# Interface edits in a nanobody modelled against Cmr5

The starting design was a nanobody (VHH) set against a largely helical face of Cmr5, a CRISPR type III-B/RAMP module-associated protein from an Acidobacteriota bacterium. All structures, and the effect of every edit, were inferred computationally rather than measured. Residues are numbered sequentially along each chain, without antibody conventions.

Target sequence: MRNLAQKRARFALECVQEANRDLNETELEKFSSFAAGSPSVILQNGFGQALVFWLSKGKSRHLKVYDALGKWLKEQGFLKAFNADRRVELIEELCEMDQRKYLAAQKESLAFLEWYKRFANSNLGG

Starting design: QVQLVETGGGLVQAGGSLRLSCAASGNFRSISLFGWFRQAPGKQRELVAAIFRERFAVYADSVKGRFTISRDNTKGSVYLQMNSLKPEDTAVYYCAASNTLLSADSAAYWGRGTQVTVSS

The binder's CDR2 laid Phe52, Phe56 and Val58 across a patch that included target Val52, Ile91 and Cys95, while binder Ser32 and Arg53 made polar contacts with target Glu92. In CDR1, Leu33 rested on target Leu55 and Val88. CDR3 reached target Leu55, Gly58, Lys59, Leu63 and Val88, and framework Leu47 met target Phe53 and Ser56. Each candidate was made from, and compared with, the best design so far, termed the reference.

## 1. Candidate p.Ser103Asp

The CDR3 edit p.Ser103Asp was predicted to leave the binder about as potent at binding as the reference. Serine and aspartate alike only grazed target Leu55 to Gly58, and the new charge formed no salt bridge with target Lys57. The edit was not kept.

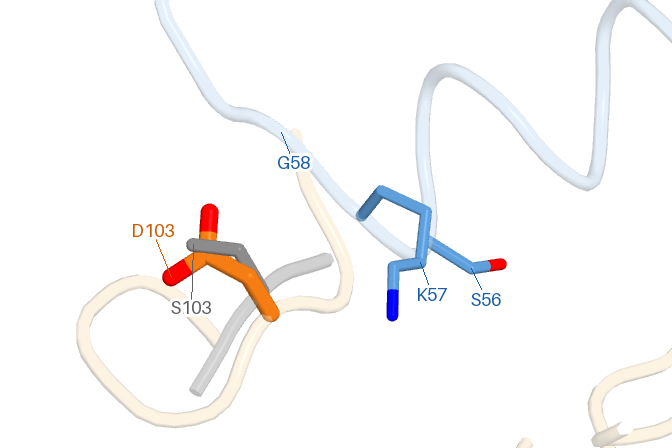
The p.Ser103Asp edit, with the old side chain in gray, the new in orange, and target Ser56, Lys57 and Gly58 in blue. Throughout, dashed lines are the polar contacts of just the one model drawn; a bond that most other predictions lack is treated as absent in the text.

## 2. Candidate p.Phe52His

With p.Phe52His in CDR2, the complex was expected to be about as stable as before. Histidine preserved packing on target Val52, Ile91 and Glu92 and added a hydrogen bond to Glu92, but no longer reached Cys95. Binder Ser32 and Arg55 lost their hydrogen bonds, and Leu33 left target Leu55. The new bond may have offset these losses, and the reference stood.

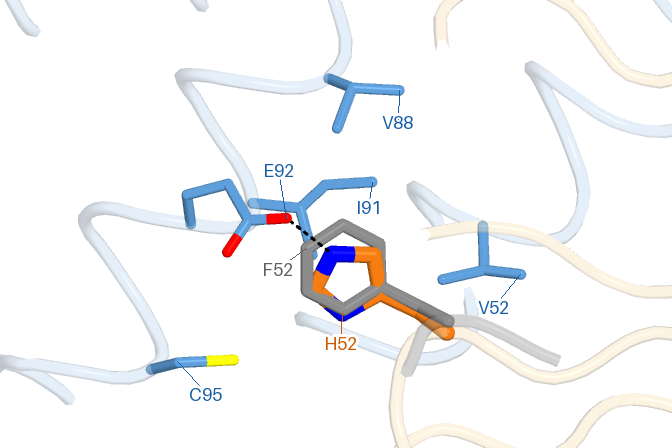
The p.Phe52His edit beside target Val52, Ile91, Glu92 and Cys95.

## 3. Candidate p.Arg53Gly

The CDR2 edit p.Arg53Gly made for a looser predicted binder than the reference. Arginine had formed a salt bridge with target Glu92, whereas glycine held no lasting contact. The cost could have come from removing the side chain's bulk or making the loop more flexible, and not necessarily from the lost charge. The edit was discarded.

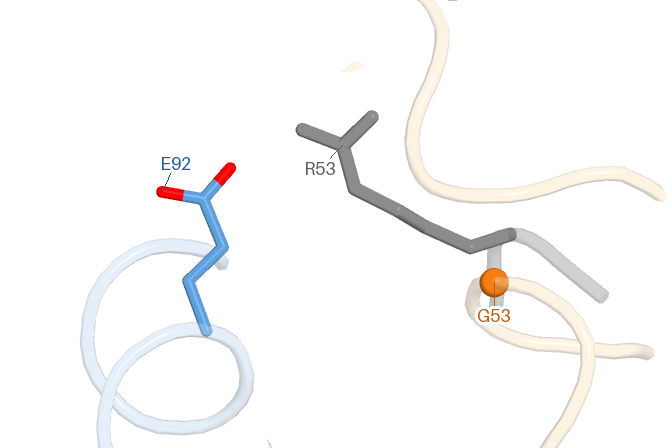
The p.Arg53Gly edit beside target Glu92.

## 4. Candidate p.Leu101Ile

Modelled with the target, the CDR3 variant p.Leu101Ile seemed no different as a binder. Leucine had touched target Leu55, Gly58 and Leu63, of which isoleucine retained only Leu63, and binder Leu33 also parted from target Leu55. The thinner packing was apparently tolerated, and the reference was unchanged.

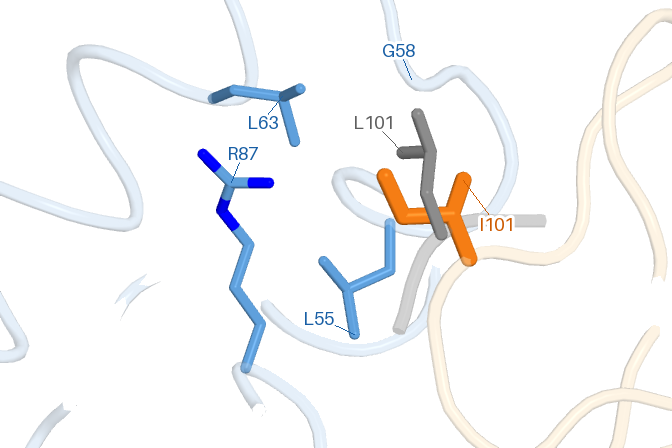
The p.Leu101Ile edit among target Leu55, Gly58, Leu63 and Arg87.

## 5. Candidate p.Leu33Asp

Here p.Leu33Asp, in CDR1, sharply lowered predicted binding. Leucine had lain against target Leu55 and Val88, where burying a carboxylate would probably be costly. The variant could not be placed reliably, so its contacts were unknown, and it was rejected.

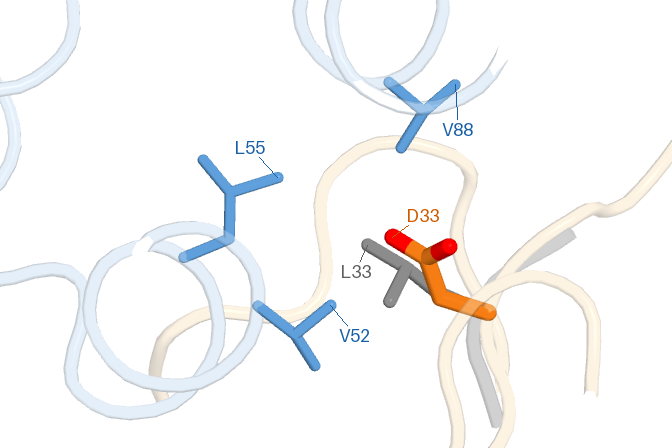
The p.Leu33Asp variant laid onto the earlier design's pose, near target Val52, Leu55 and Val88.

## 6. Candidate p.Phe52Ile

Set against the reference, p.Phe52Ile was computed to be a far weaker binder. The CDR2 phenylalanine had spanned target Val52, Ile91, Glu92 and Cys95, whereas isoleucine yielded no dependable binding geometry. Since histidine had been tolerated, a flat ring seemed to matter more than hydrophobicity alone. Phenylalanine stayed.

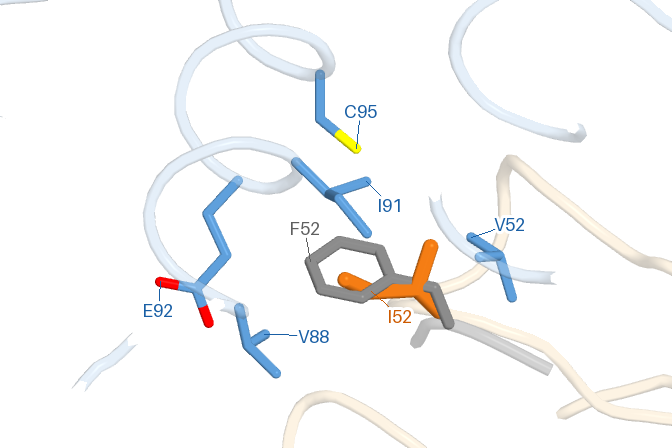
The p.Phe52Ile edit with target Val52, Ile91, Glu92 and Cys95.

## 7. Candidate p.Leu33Phe

The edit p.Leu33Phe was predicted to leave binding potency level with the reference. The ring kept target Leu55 and Val88 and also reached Val52, but binder Leu102 lost its backbone hydrogen bond to target Leu55. The site appeared to accept a larger nonpolar group without net benefit, and leucine was retained.

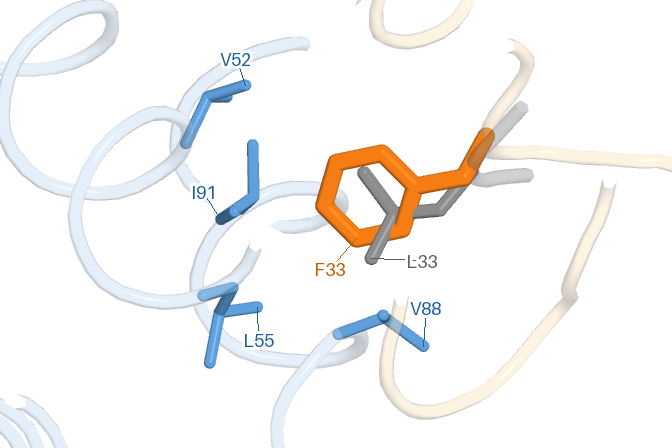
The p.Leu33Phe edit against target Val52, Leu55, Val88 and Ile91.

## 8. Candidate p.Arg55Leu

Once the binder acquired p.Arg55Leu in CDR2, the modelled complex was about as stable as before. Leucine still leaned on target Cys95 but could not reproduce arginine's hydrogen bond to its backbone. A new backbone hydrogen bond between binder Leu102 and target Ser56 may have compensated. The edit was not adopted.

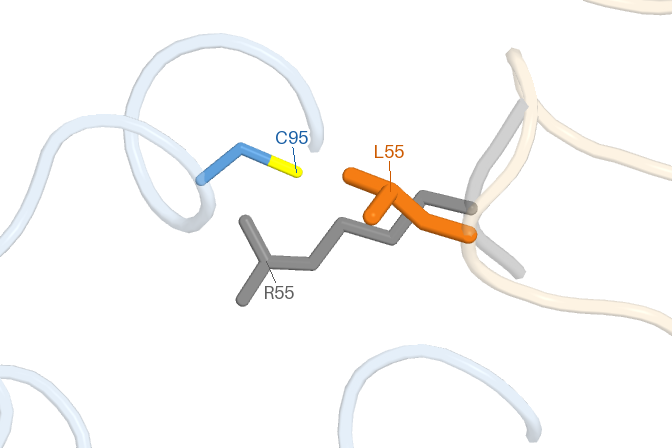
The p.Arg55Leu edit next to target Cys95.

## 9. Candidate p.Arg53Leu

The edit p.Arg53Leu gave a tighter predicted binder, which became the reference. Leucine surrendered the salt bridge to target Glu92 and had no persistent contact of its own. Elsewhere, binder Ser30 gained a backbone hydrogen bond to target Arg86, while binder Ser32 and Asn99 settled against target Val88 and Arg86, respectively. Given the glycine result, a substantial side chain may have helped position the loops, with the charge dispensable.

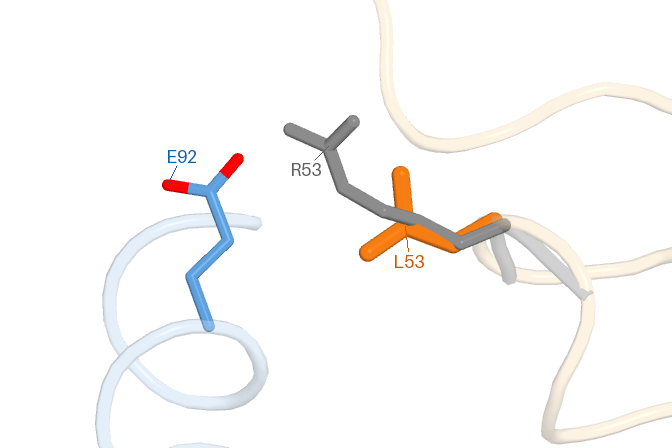
The p.Arg53Leu edit beside target Glu92.

## 10. Candidate p.Leu33Gly

In the modelled complex, p.Leu33Gly seemed a much weaker binder and was dropped. In the new reference, binder Leu33 rested on target Leu55. Glycine produced no trustworthy placement, plausibly because it removed nonpolar bulk that helped seat the nanobody.

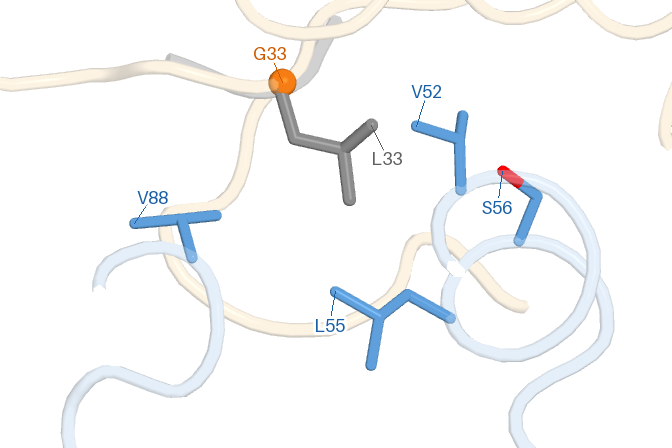
The p.Leu33Gly variant laid onto the earlier design's pose, near target Val52, Leu55, Ser56 and Val88.

## 11. Candidate p.Leu33Asp

Tried again, now on the reference carrying Leu53, p.Leu33Asp greatly lowered computed binding. A charged group replaced the leucine that had met target Leu55, and the binding mode again became uncertain. This supported a need for a nonpolar side chain, and the reference stood.

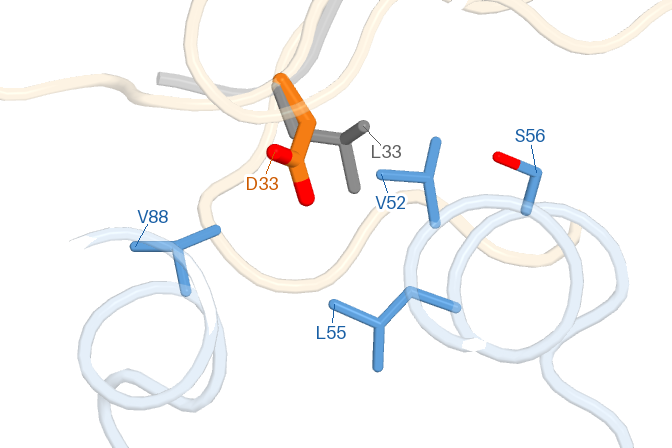
The p.Leu33Asp variant superposed on the earlier design's pose, with target Val52, Leu55, Ser56 and Val88.

## 12. Candidate p.Ala57Leu

Compared with the reference, the CDR2 variant p.Ala57Leu was a weaker predicted binder and was set aside. Alanine had only brushed target Gln49, to which leucine formed a hydrogen bond through its backbone. Binder Thr100 meanwhile lost its hydrogen bond to the backbone of target Asp85. This exchange did not clearly explain the decline.

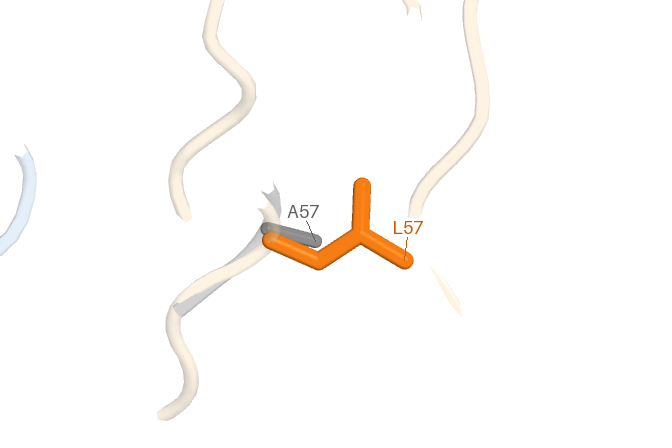
The p.Ala57Leu edit, with no target residue close enough to be drawn.

## 13. Candidate p.Thr100Asn

The CDR3 edit p.Thr100Asn was predicted to render the nanobody more potent at binding, and it was carried forward. Threonine had hydrogen-bonded to the backbone of target Asp85. Asparagine instead bonded to the backbones of target Ala84 and Arg87 and to the Arg87 side chain, while packing against Asp85 and Arg87. Its amide, both donor and acceptor, probably suited this polar junction of loop and helix.

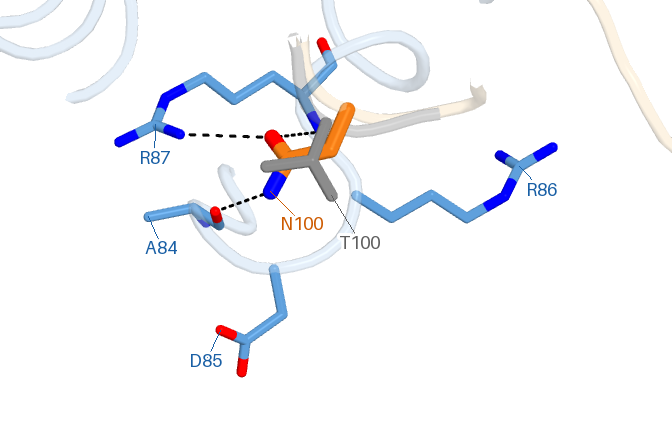
The p.Thr100Asn edit alongside target Ala84, Asp85, Arg86 and Arg87.

## 14. Candidate p.Asn100Trp

With p.Asn100Trp, the complex was expected to be far less stable. Tryptophan lay against target Asp85 without any of asparagine's hydrogen bonds. Binder Asn99 lost its hold on target Arg86 and Arg87, as did binder Ser32 on target Val88, suggesting that the bulky ring disturbed this region. New contacts from binder Leu101 and Leu102 to target Leu55 and Ser56 evidently did not compensate, and asparagine stayed.

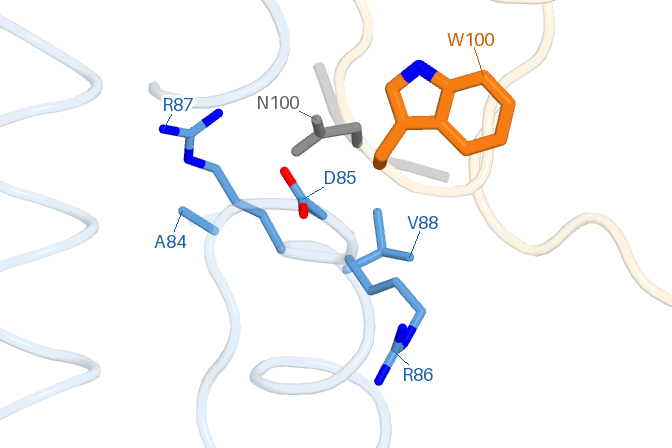
The p.Asn100Trp edit alongside target Ala84 to Val88.

## 15. Candidate p.Phe52Gln

The edit p.Phe52Gln made for a far looser predicted binder and was rejected. Glutamine retained target Val52 and Ile91 but gave up Val88, Glu92 and Cys95. Binder Asn99 also lost its backbone hydrogen bond with target Arg87, although binder Leu33 gained target Val52. Like isoleucine, a flexible amide apparently could not replace an aromatic ring.

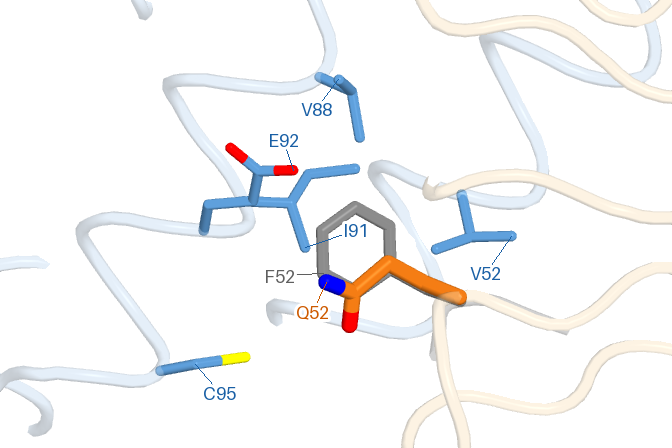
The p.Phe52Gln edit among target Val52, Val88, Ile91, Glu92 and Cys95.

## 16. Candidate p.Ser30Asn

Modelled on the target, the CDR1 variant p.Ser30Asn appeared to bind much as the reference did. Serine had only skimmed target Arg86 in this reference, and asparagine hydrogen-bonded to it through the binder backbone. The side chain itself seemed to add little, and the edit was not kept.

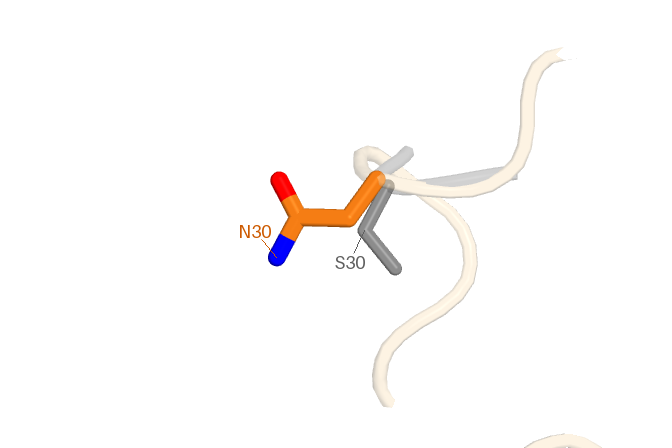
The p.Ser30Asn edit, with no target residue near enough to be shown.

## 17. Candidate p.Leu101Asn

Here p.Leu101Asn raised predicted binding and gave a new reference. Leucine by then touched only target Leu63, whereas asparagine also reached Leu55 and Gly58. Binder Leu47 and Leu102 gained packing on target Lys57 and Ser56, respectively, and binder Asn100 traded its bond to the backbone of target Arg87 for one to that of Asp85. The compact side chain formed no hydrogen bond to the target, but may have let CDR3 settle better than leucine or isoleucine did.

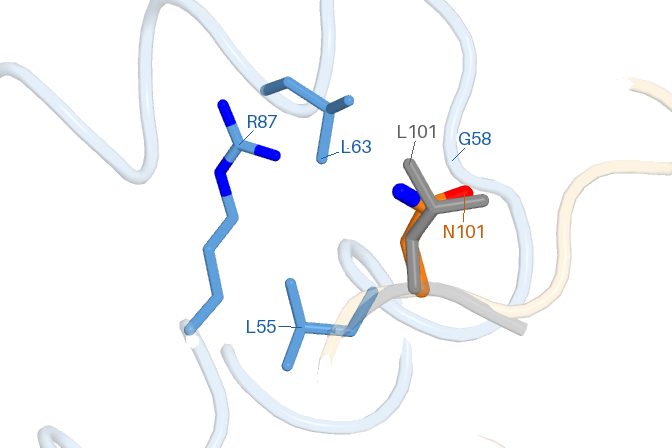
The p.Leu101Asn edit among target Leu55, Gly58, Leu63 and Arg87.

## The final design and the preferences of Cmr5

The best design combined p.Arg53Leu, p.Thr100Asn and p.Leu101Asn. It was predicted to bind far better than the starting design, with a confidently modelled interface.

Final design: QVQLVETGGGLVQAGGSLRLSCAASGNFRSISLFGWFRQAPGKQRELVAAIFLERFAVYADSVKGRFTISRDNTKGSVYLQMNSLKPEDTAVYYCAASNNNLSADSAAYWGRGTQVTVSS

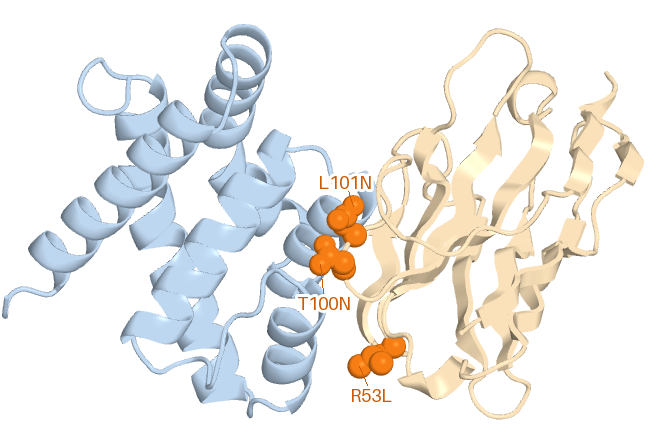
The final complex, with the target in pale blue, the binder in pale orange and the side chains that differ from the start as orange spheres.

The predictions favored a largely nonpolar core, with an aromatic ring at binder position 52 over target Val52 and Ile91, and a large hydrophobic residue at binder position 33 against target Leu55. Binder Leu47, Phe56 and Val58 extended this surface, Ser32 bonded to target Glu92, and Asn99 and Leu102 anchored CDR3 through backbone hydrogen bonds, although none of these was varied.

Around the core, the predictions favored asparagine at binder position 100 for hydrogen bonding to the target's Ala84 to Arg87 segment, asparagine at 101 for packing, and leucine at 53 over a salt-bridging arginine. The substitutions tried at binder positions 30, 55 and 103 made little difference. The binder residues most strongly disfavored were aspartate or glycine at 33, isoleucine or glutamine at 52, and tryptophan at 100, with smaller but clear predicted penalties for glycine at 53 and leucine at 57.